Design review of a minibinder against a putative pterin-4-alpha-carbinolamine dehydratase

The starting design is an 89-residue minibinder that lays its sheet against a helix and a neighboring strand of the target, a putative pterin-4-alpha-carbinolamine dehydratase from Flavobacteriales. No experiment stands behind the structures or binding outcomes described here; all are computed predictions.

Target sequence: MRKKLDDSQIIESLSRLTLDWVLEDGFLKKSFKFKNFDNAIKFIKKVSVKCEEINHHPKWTNIYNTIDIELNTHDINGISELDFKLSEYMNITYNEVESD

Starting design: MRFNFIKEGEGKYTAVTEVEKRGKRYEVHVLVQPANPEIAEKEGYPYSLYVIVKDENGDIVRFAQAFINEPIQEAMDEAANRELNKFLQ

This is the structural model for those sequences.
Amino acid sequence: MRKKLDDSQIIESLSRLTLDWVLEDGFLKKSFKFKNFDNAIKFIKKVSVKCEEINHHPKWTNIYNTIDIELNTHDINGISELDFKLSEYMNITYNEVESD
Amino acid sequence: MRFNFIKEGEGKYTAVTEVEKRGKRYEVHVLVQPANPEIAEKEGYPYSLYVIVKDENGDIVRFAQAFINEPIQEAMDEAANRELNKFLQ
């Protein structure tokens, strides 16, 4: 069962993320900027596989080389470990895609 | 603004203040502590600073992380104000 995180759990989880992740209005948010459109699409493709594996999907918007991410766990109306797990995977995937 | 930091331990500080946005009051918590070792190595900063904004019901409406080199008043104020101003705009 998914659980809403408390303040101390959010602080610990956010401490493992890089600078640009922010919790705002119930959403964990980051904007990713890629060197080109192909890399943005590679990111979406790789992350989508993880989304299906854990059955957890973001709200995301792609405009050319920018992807805006918003994560929450809708059925608990809050932030769960799944939101942070996916955000960490996104950071890793971004670095992989942009290092090529 | 200037925050009234209380030292909680080695490299650890807290401050609490109140701000107003569009006629509503919010409680702002600033926490400073040594950065997560993995992040400190990757980002090159030894301290994390968190800005947590709570509404009048105690619910978090904004939470952000910044990094600083030294936990001194000027650096902590600068980073905290930078993150708080993003909320206030």

Target residues are labeled as such, and all others are the binder's. The binder's fifth strand makes backbone hydrogen bonds from V61 to target D25 and from F63 to target L23. Y50, I52 and F63 together cover a hydrophobic patch on the target helix, formed by target I10, I11 and L14. Salt bridges join K54 to target D7 and R62 to target E24. Each variant is made from, and compared with, the parent sequence, meaning the best design up to that point.

1. Q65W replaces a fifth-strand glutamine that lies against target L14 and hydrogen-bonds to the backbone of target L14 and L17. Due to this mutation, the predicted interaction is undermined, and Q65 stays. The variant cannot be placed reliably on the target, possibly because the rigid indole is too bulky for this site.

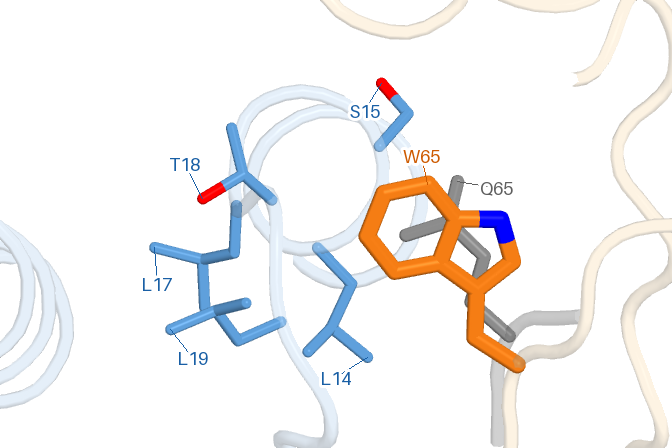
Q65W, with the old side chain in gray, the new one in orange, and target L14, S15, L17, T18 and L19 in blue. The close-ups each come from a single predicted structure, whose polar contacts are dashed; the text goes by what most predictions agree on, which may be fewer bonds.

2. K54Q removes the fourth-strand charge that pairs with target D7. The resulting design is predicted to be a looser binder than the parent sequence, so K54 stays. Its position on the target becomes uncertain, suggesting that a neutral amide cannot stand in for the salt bridge.

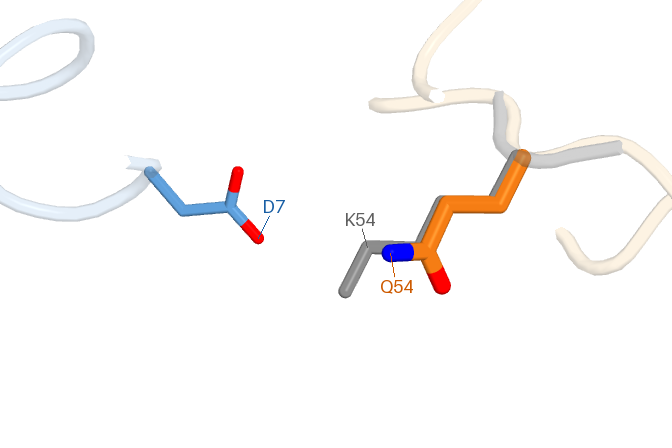
K54Q beside target D7, with the variant laid onto the earlier design's pose.

3. Y50F takes the hydroxyl off a fourth-strand ring that rests on target I11 and S15. It probably improves predicted binding and is carried forward. F50 keeps those contacts and also reaches target L14, so a wholly nonpolar ring may settle more closely into the hydrophobic patch.

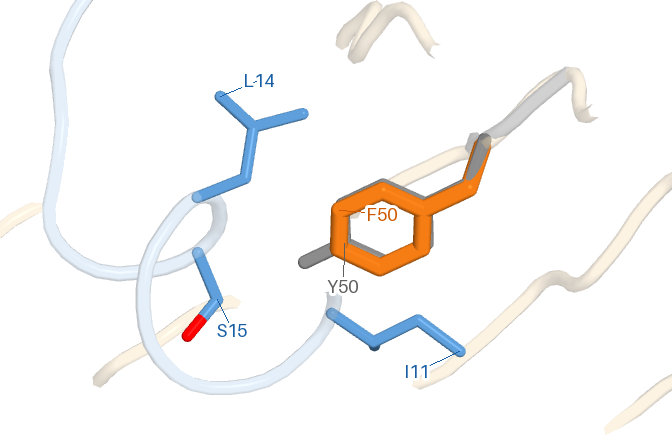
Y50F with target I11, L14 and S15.

4. I52M changes a fourth-strand residue in contact with target I11. Taken on its own, it appears to favor binding in the model, and it joins the parent sequence. M52 lies against target D7 instead. An unbranched, flexible chain may fit more easily here, though the exchange of contacts does not itself explain the gain.

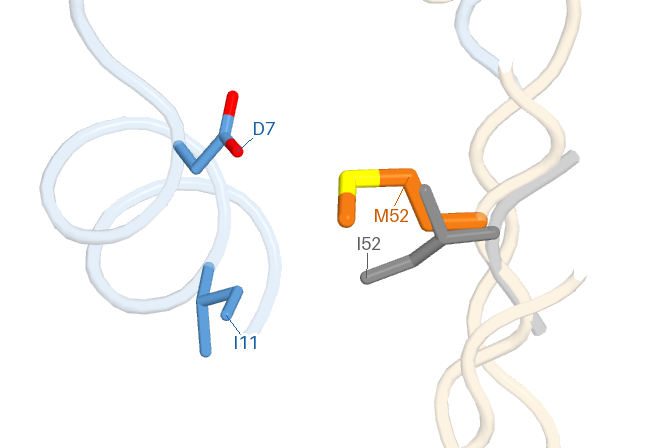
I52M with target D7 and I11.

5. V61A and F63L shrink the fifth-strand residues that pair with the backbone of target D25 and L23; F63 also touches target I10, I11 and L14. Under these mutations, predicted affinity moves sharply upward, and both are kept. Those contacts persist, while I60 gains target L23 and E43 loses a hydrogen bond to the backbone of target L19. Smaller side chains may let the strand seat better, but neither mutation can be credited alone.

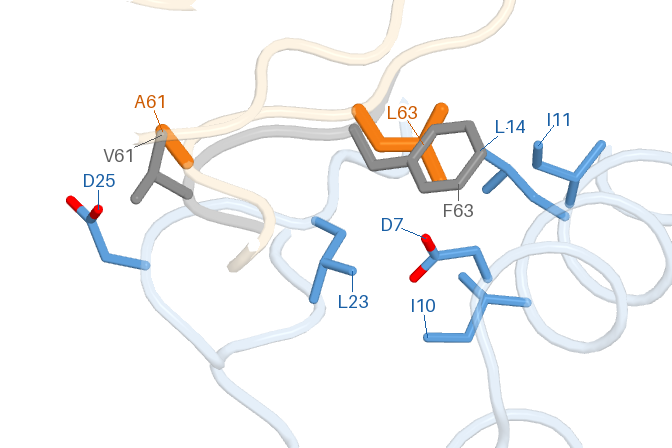
V61A and F63L with target D7, I10, I11, L14, L23 and D25.

6. Q65M removes the amide that bonds to the backbone of target L14 and L17. In predicted binding, this variant is probably indistinguishable from the parent sequence, which stands. M65 contacts target L14 and S15, and this packing may make up for the lost hydrogen bonds.

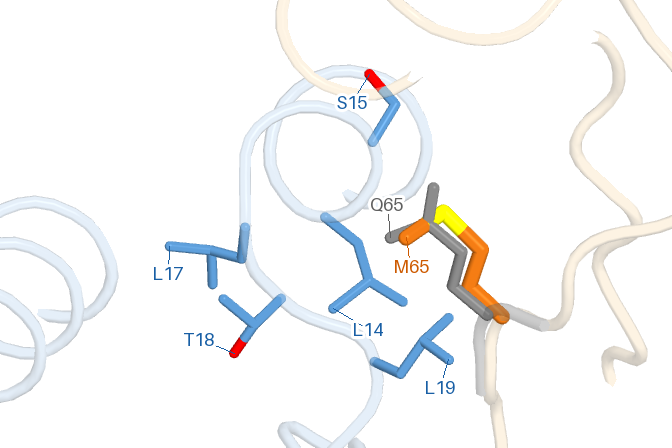
Q65M with target L14, S15, L17, T18 and L19.

7. K42E reverses a charge on the first helix, where the lysine only grazes target T18 and N95. The modeled interaction is undisturbed, and K42 is retained. E42 has no consistent partner, suggesting that the position is too peripheral for its charge to matter.

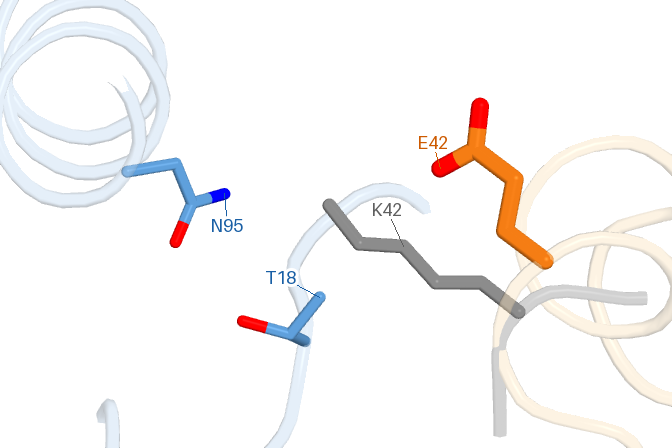
K42E with target T18 and N95.

8. F50I puts a branched aliphatic chain in place of the ring covering target I11, L14 and S15. The result is expected to bind more loosely than the parent sequence and is dropped. I50 holds only target S15, although M52 picks up target I11 and Q65 picks up target S15. Isoleucine probably lacks the reach to span the patch.

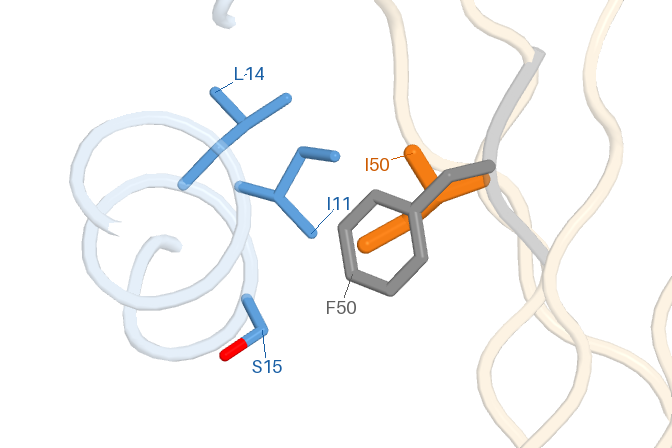
F50I with target I11, L14 and S15.

9. I39L and Q65M alter a first-helix residue touching target R16 and T18, along with the glutamine bonded to the target backbone. Together they probably make no difference to computed binding, and neither is kept. L39 retains only target R16, while M65 again meets target L14 and S15. E43 loses target T18 and L63 loses target I10, so these contacts seem dispensable or compensated.

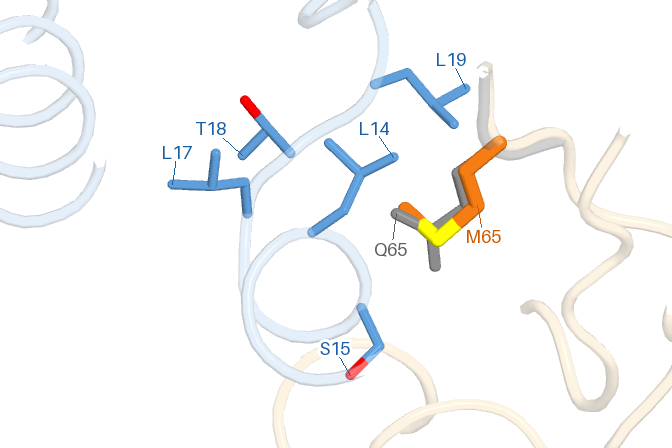
Q65M, from the paired variant, with target L14, S15, L17, T18 and L19.

10. L31F enlarges a third-strand residue that touches target I11. Taken on its own, it appears binding-neutral in the prediction, and L31 stays. F31 touches the same residue, and E43 loses target T18. The larger ring apparently finds little more to cover.

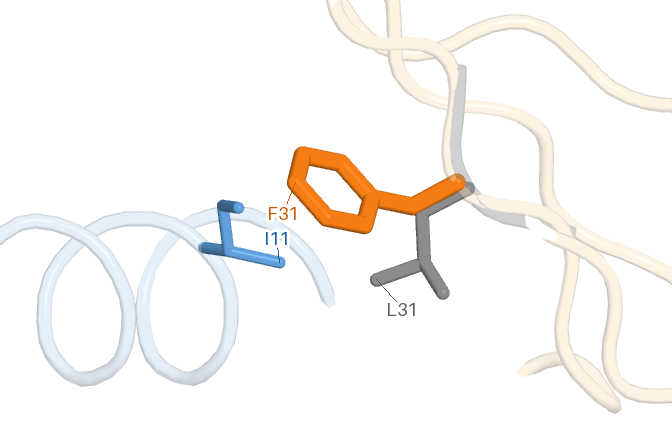
L31F with target I11.

11. A61E adds an acid where the binder's backbone bonds to target D25. Under this mutation, computed affinity does not move, and A61 remains. The hydrogen bond survives, although E61 brings a like charge close to target D25. Exposure to solvent may soften the repulsion.

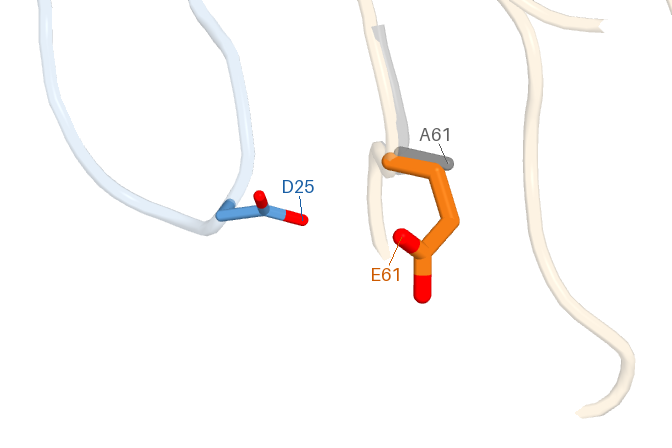
A61E with target D25.

12. A61Y and Q65I change fifth-strand residues that hydrogen-bond to the target backbone, the former at target D25 and the latter at target L14 and L17. The prediction flags this pair as probably looser than the parent sequence, and it is set aside. Y61 keeps its backbone bond and leans on target E24 and D25, while I65 touches target L14 without hydrogen bonding. F50 loses target L14, M52 loses target D7 and E43 loses target T18. The sheet may sit less snugly, and either mutation could be responsible.

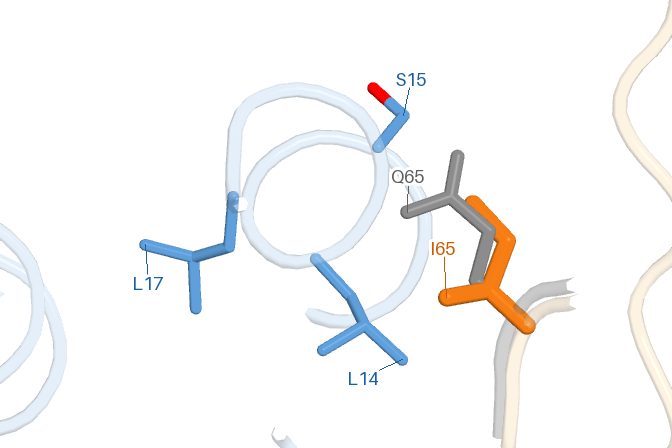
Q65I with target L14, S15 and L17.

13. F67G removes a fifth-strand ring that, in this parent sequence, only brushes target L17. Due to this mutation, the predicted interaction is reinforced, and G67 is adopted. The glycine scarcely reaches target L19, but Y45 and Q65 now rest against that leucine. Packing is lost between E43 and target T18, L63 and target I10, and Q65 and target L14. Removing the ring may make room for its neighbors to close around the target loop.

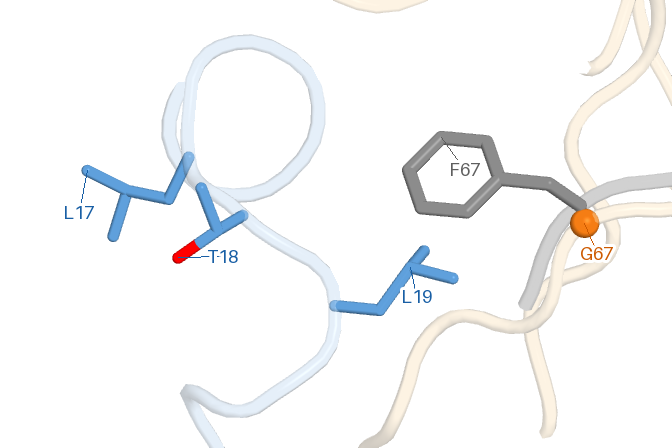
F67G with target L17, T18 and L19.

14. I60M lengthens a loop residue that sits against target L23. The resulting design is predicted to be a far looser binder than the parent sequence, so I60 stays. M60 touches target D7, I10, I11 and L23 and pairs with the backbone of target L23, but the binder now sits differently. The methionine seems to take over the site of L63, so its added contacts probably come at the expense of the original strand pairing.

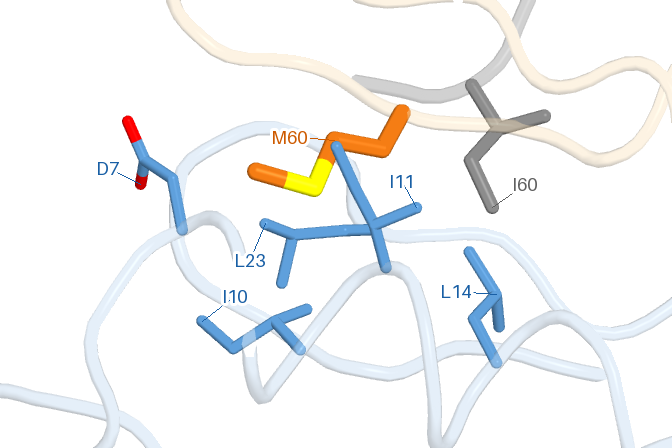
I60M with target D7, I10, I11, L14 and L23, with the old binder laid onto the new pose.

15. N57K adds a charge at a loop position with no lasting target contact. It probably makes no difference to predicted binding and is not carried forward. K57 also finds no stable partner and presumably faces solvent.

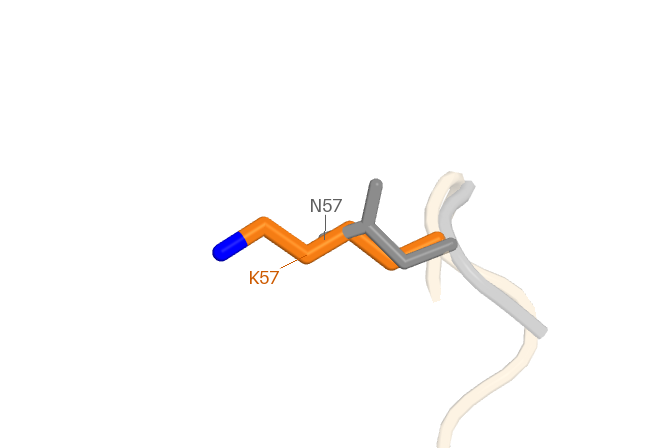
N57K, with no target residue close enough to be drawn.

16. N36V replaces a loop residue in glancing contact with target S15 and R16. Taken on its own, it appears binding-neutral in the model, and N36 stays. V36 settles against target S15, but a small polar serine probably offers valine little hydrophobic surface.

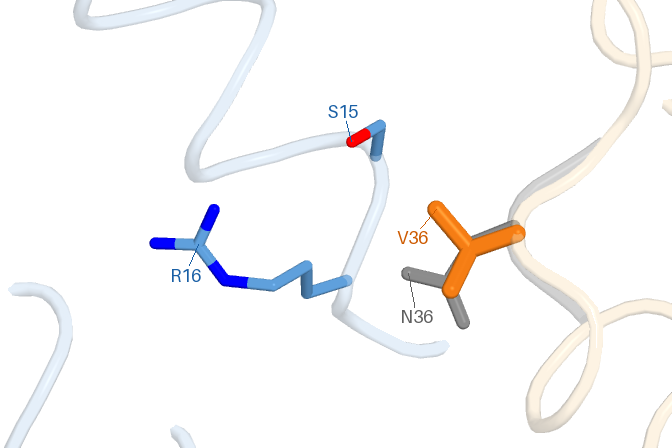
N36V with target S15 and R16.

The best design overall is variant 13, which carries Y50F, I52M, V61A, F63L and F67G. Its interface is modeled with confidence, and it is predicted to bind far better than the starting design.

Final design: MRFNFIKEGEGKYTAVTEVEKRGKRYEVHVLVQPANPEIAEKEGYPYSLFVMVKDENGDIARLAQAGINEPIQEAMDEAANRELNKFLQ

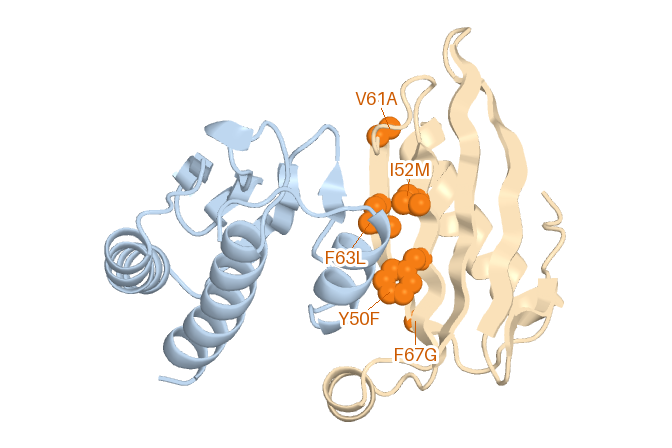
The whole final complex, with the target in pale blue, the binder in pale orange and the side chains that differ from the start as orange spheres.

Against this target, the predictions favor a strand that pairs with the backbone of target L23 and D25 through positions 63 and 61, with nonpolar side chains covering the adjacent helix. Phenylalanine at 50 suits target I11 and L14 better than tyrosine or isoleucine, methionine is preferred to isoleucine at 52, and A61 with L63 does much better than the larger original pair. K54 is best left positive opposite target D7. R62 pairs with target E24, though no variant tests it. Near target L19, the predictions favor glycine over phenylalanine at 67, with Y45 and Q65 supplying the contact. Methionine is also tolerated at 65, at least while F67 is present.

The predictions argue against tryptophan at 65, the combination of Y61 and I65, and above all methionine at 60, where isoleucine preserves the pose. The substitutions tried at 31, 36, 39, 42 and 57 bring no expected gain.